User: The target is pyrophosphatase PpaX from Bacillota.

Target sequence: MKIKGILFDLDGTLIDTSNLIVRSFQHTFAQHYGQPLTPPEIYAFFGKPLKDAMEYYGPDKVEALITTYREFNLAHHDQLTTGFAGIAEAIHKLYNAGLLMAIVTSKTKATAIRGLRLFDMAKYFSVVIGHEECRRHKPDPEPVQLALAHIKQAPAECLMVGDSPFDLASARAAGVKTAAVRWTRLDWQDLLAEKPDYVLNTMEDLLDICGINNE

Starting minibinder sequence: SKREFLERRLERLQFLEKKYENALADDIAELEAGASDPPLMKAIIEITKETIEIIKETIERIKKVLAS

The two are predicted to dock like this:
């Protein structure tokens, strides 16, 4: 079956928000407890609701922790968000080949578009499915199903590309093939346990998978 | 409290140490079995080793604070 549509997670897949998230957590816990969390402690919560970490480490001041986190995260978003090498170029090639592309993200739609614009990628995506558009969230199939409906593609003709088990699980539950990105900050064994149909070492690997090779 | 915060961190860090040690062993085995991109796999292995060292150092630092 030829792939005609690609669904992407944003954070950790197309843009690198890991430093933004790490710095936001470090700031928050330094302010409230005098000690930042280490990056490994923070990575353990990547892909999970912000509240989970706050409840675990500071259950008696969760809302204050969330407020401090969100203030720092918003104020430093553009400064601390970086790109991944080769991503924008690969996305451009896929777009020019006629592939329909969508974002499926746990970010709000506005924040996701802001991140895409930082790296001049917003123009390549037909739709951005943000957190606020879903009643159920990854690993539930709903976010993927909404994206499929907007790009008007059958699940069997689409591929979901992500860096977390939740991305892969959501897509598989929707009947969409999955690709795990090797540059994930998460535990690789957790991604492999979701039995991805493909592994990407670079984003350009999609060109071969989709039958688009500029030889 | 700050003590309770450090105790929760210690518990989590000890879990993460074991998890990362297991992941390192799996990644080394994958490289030895013929990874599709050996330079990328080697870089991932080195990052994982560095992460484990950060965890170990942090555990020791927290244990010293809690013992004082």
């Amino acid at each position: 079956m030829k792939i005609k549509g690609i669904l992407f997670d944003l954070d950790g897949t197309l843009i690198d928000t890991s430093n933004l998230i790490v710095r936001s957590f470090q700031h928050t816990f330094a302010q409230h407890y005098g000690q930042p969390l280490t990056p490994p402690e923070i990575y353990a919560f990547f892909g999970k609701p912000l509240k989970d970490a706050m409840e675990y480490y500071g259950p008696d001041k969760v809302e204050a922790l969330i407020t401090t986190y969100r203030e720092f995260n918003l104020a430093h978003h553009d400064q601390l968000t970086t790109g991944f090498a080769g991503i924008a170029e690969a996305i451009h090639k896929l777009y020019n080949a006629g592939l329909l592309m969508a974002i499926v993200t746990s970010k709000t739609k506005a924040t996701a578009i802001r991140g895409l614009r930082l790296f001049d990628m917003a123009k390549y995506f037909s739709v951005v499915i943000g957190h606020e558009e879903c009643r159920r969230h990854k690993p539930d199939p709903e976010p993927v199903q909404l994206a499929l409906a907007h790009i008007k593609q059958a699940p069997a003709e689409c591929l979901m590309v992500g860096d977390s088990p939740f991305d892969l699980a959501s897509a598989r539950a929707a009947g969409v093939k999955t690709a795990a990105v090797r540059w994930t900050r998460l535990d690789w064994q957790d991604l492999l346990a979701e039995k991805p149909d493909y592994v990407l070492n670079t984003m350009e690997d999609l060109l071969d998978i989709c039958g688009i090779n500029n030889e | 409290s700050k003590r309770e915060f450090l105790e929760r961190r210690l518990e989590r860090l000890q879990f993460l140490e074991k998890k990362y040690e297991n992941a390192l062993a799996d990644d080394i085995a994958e490289l030895e079995a013929g990874a599709s991109d050996p330079p990328l796999m080697k870089a991932i292995i080195e990052i994982t080793k560095e992460t484990i060292e950060i965890i170990k150092e942090t555990i020791e630092r927290i244990k010293k604070v809690l013992a004082s």

All structures and binding effects here are computed, not measured.

Say we substitute R to A at position 8 and L to I at position 40. The binder's R8, in helix 1, touches target Y56, Y57 and P59, and its L40, in helix 2, touches target R182. Gain, loss or no real change?

Expert: A predicted loss, with no reliable pose. Removing R8's long side chain may cost packing, but either substitution could be responsible.

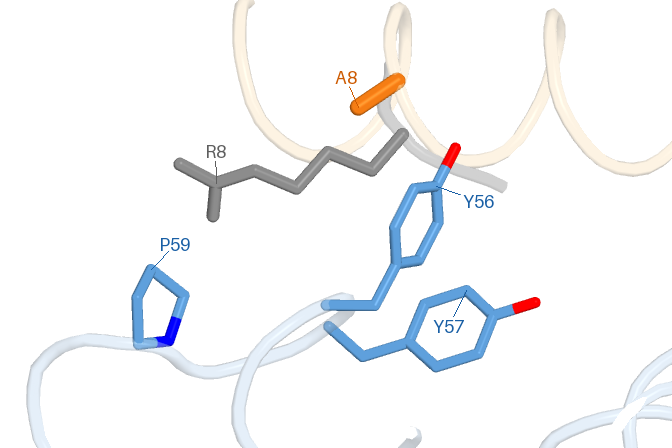
R to A at position 8, overlaid on the earlier pose, with the old side chain gray, the new orange, and target Y56, Y57 and P59 blue. Here and below, any dashes link polar atoms that lie close in one sampled model; the text follows the consensus of the predictions, so the two can differ.

User: Would R to H at position 9 be preferred over the template, our best design so far? In helix 1, R9 forms a salt bridge with target E41, hydrogen-bonds to Q35 and touches L37 and Y57.

Expert: No, the template is predicted to bind far better. The variant's placement is uncertain, but histidine, shorter and mostly neutral, probably cannot keep that network.

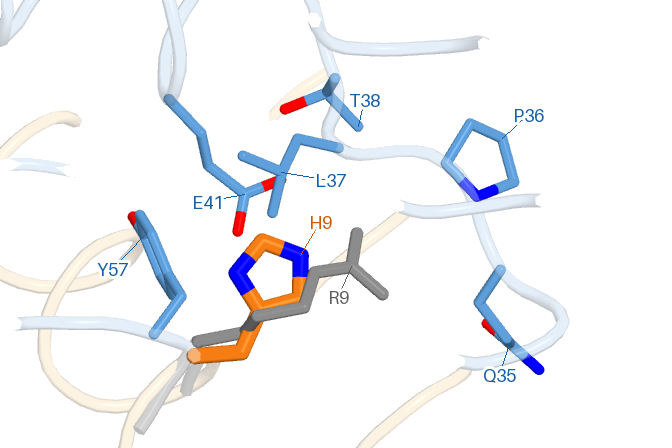
R to H at position 9, overlaid on the earlier pose near target Q35, L37, E41 and Y57.

User: I'm tempted to drop F to V at position 5 with L to V at position 6. In helix 1, F5 nestles among target F29, Y33, L37 and Y57, while L6 grazes Q35. Would I miss a better binder?

Expert: No, predicted binding falls sharply, and no clear pose emerges. Valine may be too small for F5's hydrophobic site, though both valines could also weaken the helix.

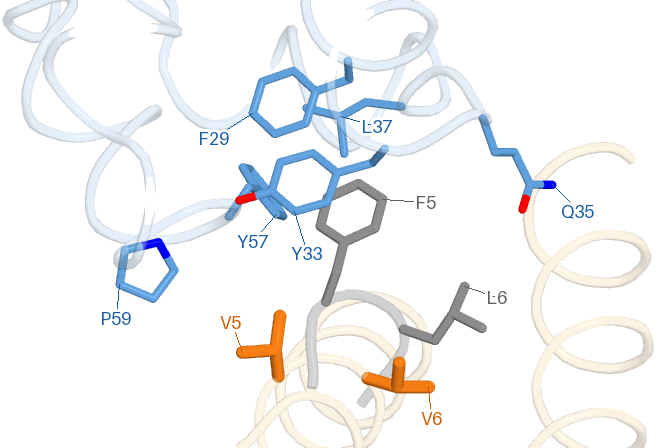
F to V at position 5 and L to V at position 6, near target F29, Y33, Q35, L37 and Y57.

User: After L to A at position 16, does the binder attach better? This helix 1 leucine rests against target A44.

Expert: No, it is expected to attach far less well. There is no dependable pose, but alanine plausibly leaves a packing gap.

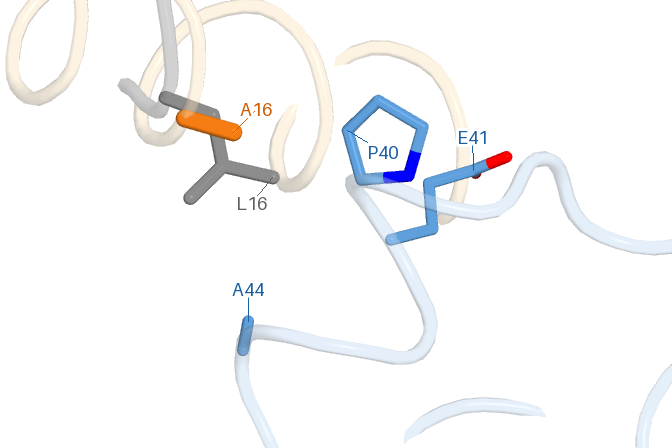
L to A at position 16, overlaid on the earlier pose near target P40, E41 and A44.

User: Say we substitute R to L at position 9, replacing target E41's salt-bridge partner. Gain, loss or no change?

Expert: A large predicted loss, with the pose unresolved. Leucine offers neither charge nor side-chain hydrogen bonds, suggesting that packing alone is insufficient here.

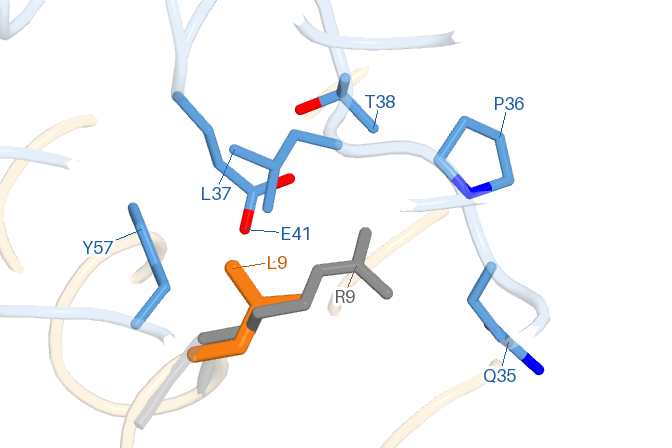
R to L at position 9, overlaid on the earlier pose near target Q35, L37, E41 and Y57.

User: Would Y to L at position 20 beat the template? Y20, in helix 1, has no consistent target contact.

Expert: No, the predictions strongly prefer the template. The variant cannot be placed reliably, and the template's contacts don't explain the loss.

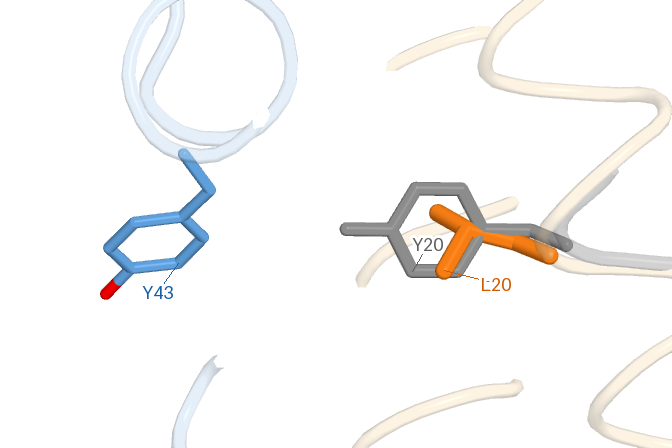
Y to L at position 20, overlaid on the earlier pose near target Y43.

User: Would skipping L to F at position 13 with S to A at position 36 mean missing a better binder? L13, in helix 1, touches target E41; the binder's loop residue S36 has no steady partner.

Expert: No, computed binding drops steeply, leaving no trustworthy pose. Phenylalanine might crowd the interface, but the two effects cannot be separated.

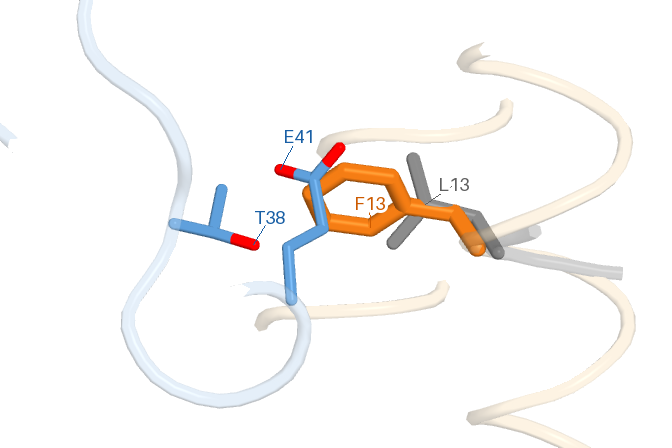
L to F at position 13, overlaid on the earlier pose near target T38 and E41.

User: Does R to K at position 8 improve attachment? R8 lies against target Y56, Y57 and P59, with a backbone hydrogen bond to Y56.

Expert: No, modelled attachment weakens and the pose is uncertain. Lysine keeps the charge, so arginine's reach and flat tip probably matter. The starting design remains the template.

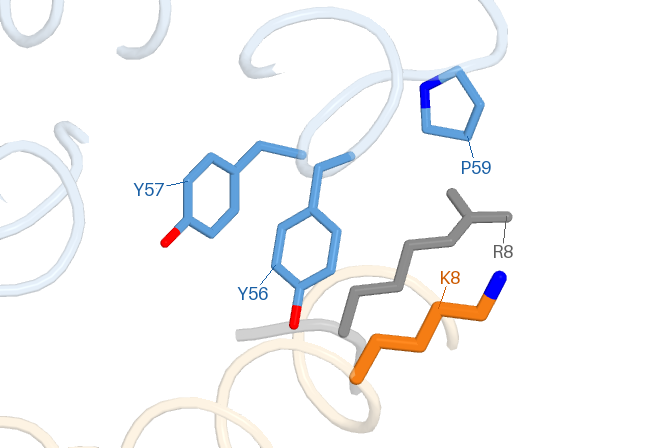
R to K at position 8, near target Y56, Y57 and P59.

User: Say we substitute T to D at position 51, where helix 2 touches target P40. Gain, loss or no change?

Expert: A large predicted gain, making this the template. D51 keeps the P40 contact and adds a salt bridge with target R185, the likely reason. The binder's L16 also shifts from target A44 to E41.

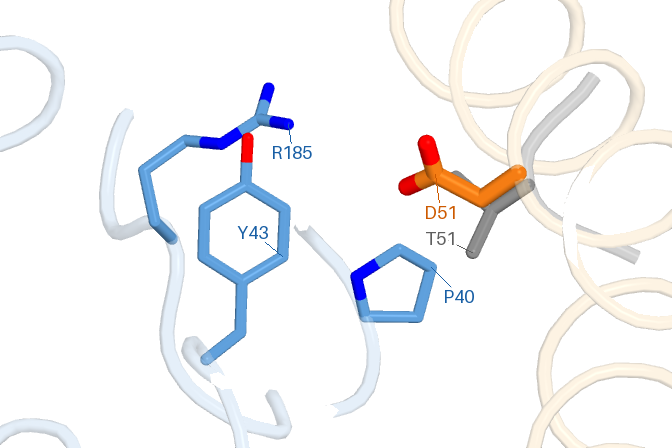
T to D at position 51, near target P40, Y43 and R185.

User: Would F to V at position 5 with I to V at position 55 be preferred? F5 occupies the target's aromatic patch, and I55, in helix 2, touches target P40.

Expert: No, the template is predicted to bind far better. V55 still meets P40, but V5 keeps only target Y33, losing F29, L37 and Y57. That points toward position 5, although it is not changed alone and other contacts shift too.

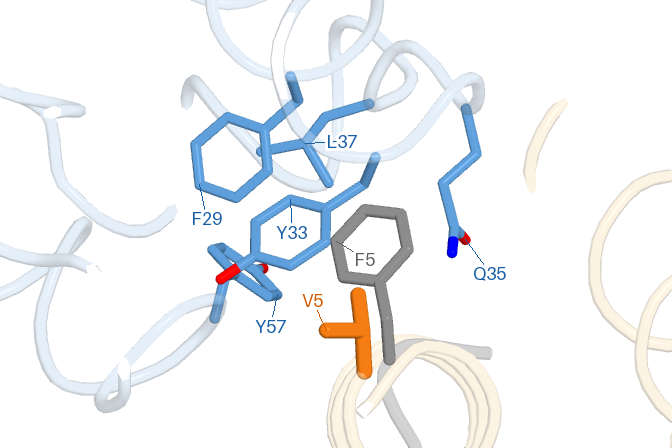
F to V at position 5, near target F29, Y33, L37 and Y57.

User: I'm tempted to drop K to L at position 2. K2, early in helix 1, only brushes target Y33. Would I miss a better binder?

Expert: Yes, keep it as the template; predicted binding improves. L2 settles against target Q35, perhaps packing better than lysine. The salt bridge between binder D51 and target R185 disappears, so that pairing may be dispensable.

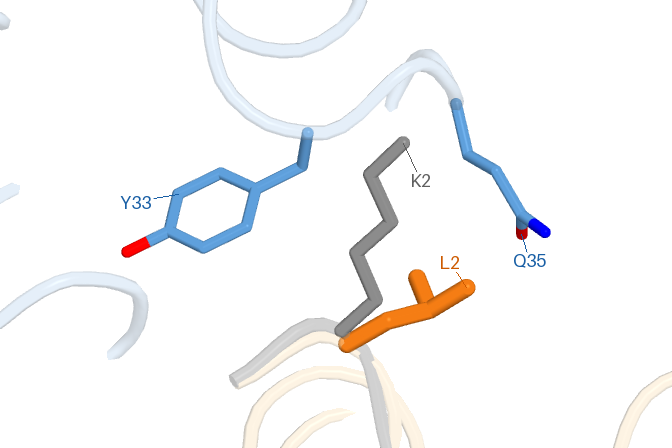
K to L at position 2, near target Y33 and Q35.

User: On this template, does R to H at position 9 improve attachment? R9 pairs with target E41, touches L37 and Y57, and hydrogen-bonds to Q35 and the P36 backbone.

Expert: No, predicted attachment is again far weaker, without a credible pose. Arginine's length and charge still seem necessary.

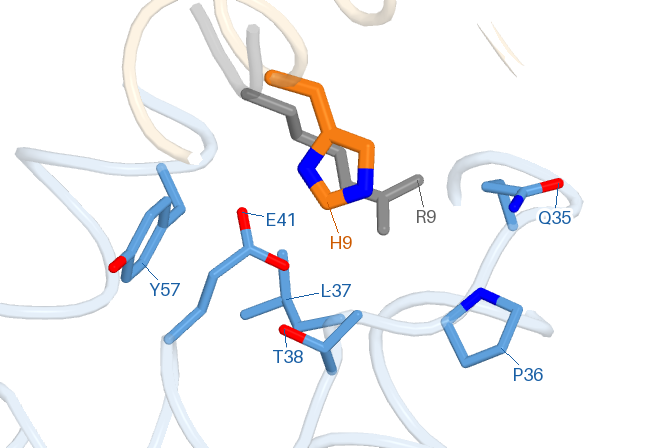
R to H at position 9, near target Q35, P36, L37, E41 and Y57.

User: Say we substitute R to L at position 12 and D to F at position 26, both in helix 1. R12 touches target Y56 and sits near positively charged K48; D26 skims target Q189. Gain, loss or no change?

Expert: A predicted gain, and both enter the template. L12 keeps Y56 without the charge repulsion, while F26 lies against target Q189 and L192. Either could help. Binder L16 moves from target E41 to P40 and A44, and binder Y20 loses a contact it had acquired with P40.

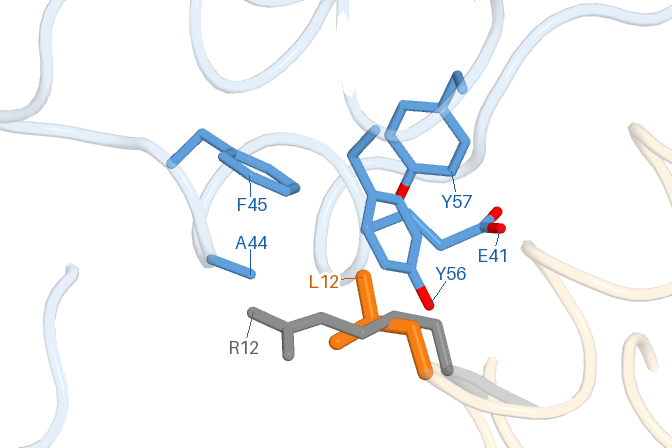
R to L at position 12, near target E41, A44, F45, Y56 and Y57.

User: Would D to H at position 37 with I to R at position 47 beat the template? D37, in the loop, touches target N201; I47, in helix 2, has no stable target contact.

Expert: Yes, it is predicted to bind better and becomes the template. H37 keeps N201, and binder Y20 regains target P40. R47 hydrogen-bonds to the backbone of target T184 and lies against R185. These contacts may outweigh the repulsion between the arginines, though neither substitution is isolated.

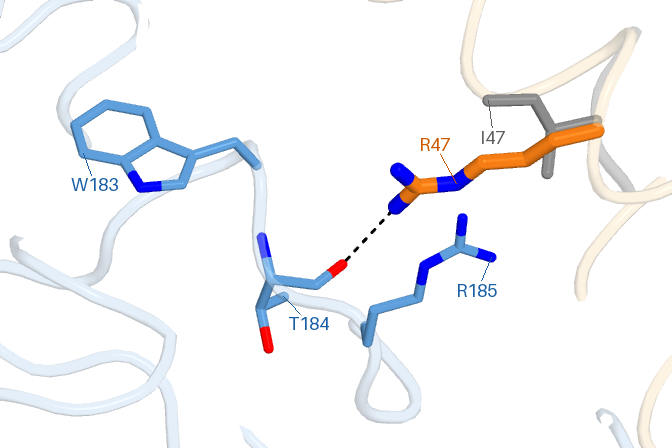
I to R at position 47, near target W183, T184 and R185.

User: Would dropping E to D at position 30 mean missing a better binder? E30, in helix 1, forms a salt bridge with target R182.

Expert: No, predicted binding is about the same, so the template stays. The shorter D30 loses the bridge, which suggests it contributes little.

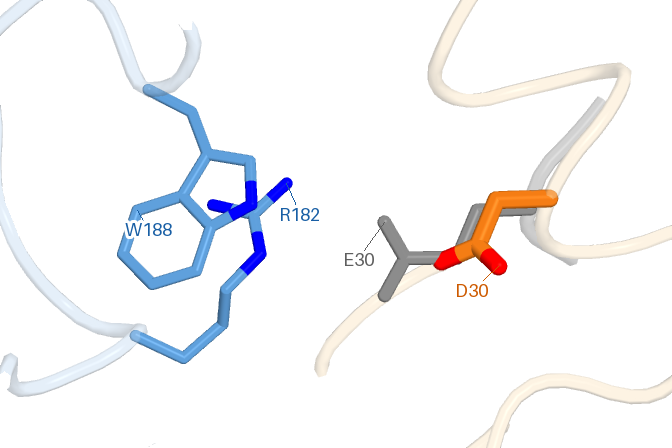
E to D at position 30, near target R182 and W188.

User: Which design is best overall, and what does this target want?

Expert: The best carries L2, L12, F26, H37, R47 and D51, and is predicted to bind far better than the start, with a confidently modelled interface.

Its sequence: SLREFLERRLELLQFLEKKYENALAFDIAELEAGASHPPLMKAIIERTKEDIEIIKETIERIKKVLAS

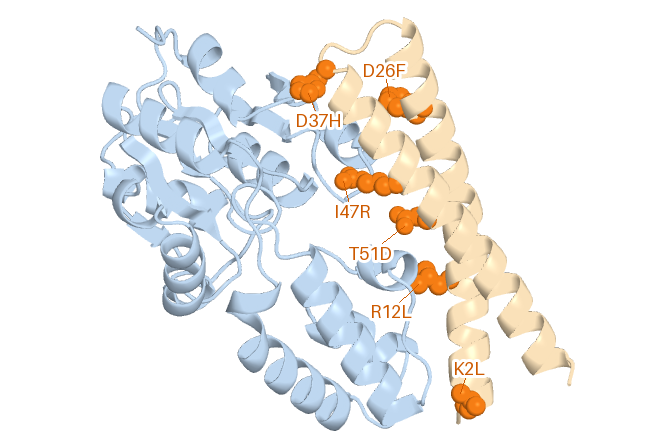
The whole final complex, with the target pale blue, the binder pale orange and side chains differing from the start as orange spheres.

In helix 1, the predictions favor a large aromatic at position 5 for target F29, Y33, L37 and Y57, arginine at 8 against Y56, and arginine at 9 paired with E41. They also favor leucine at 16 and tyrosine at 20, both near target P40. In helix 2, they strongly favor aspartate over threonine at 51, near target P40 and R185.

Leucine at 2 is preferred too, although its target contact does not persist in the final model. Hydrophobic L12 and F26 are supported only as a pair, as are H37 and R47. Position 30 accepts either acidic residue.

The predictions argue against histidine or leucine at 9, lysine at 8, alanine at 16 and leucine at 20. From paired substitutions, they also suggest avoiding valine at 5 and phenylalanine at 13.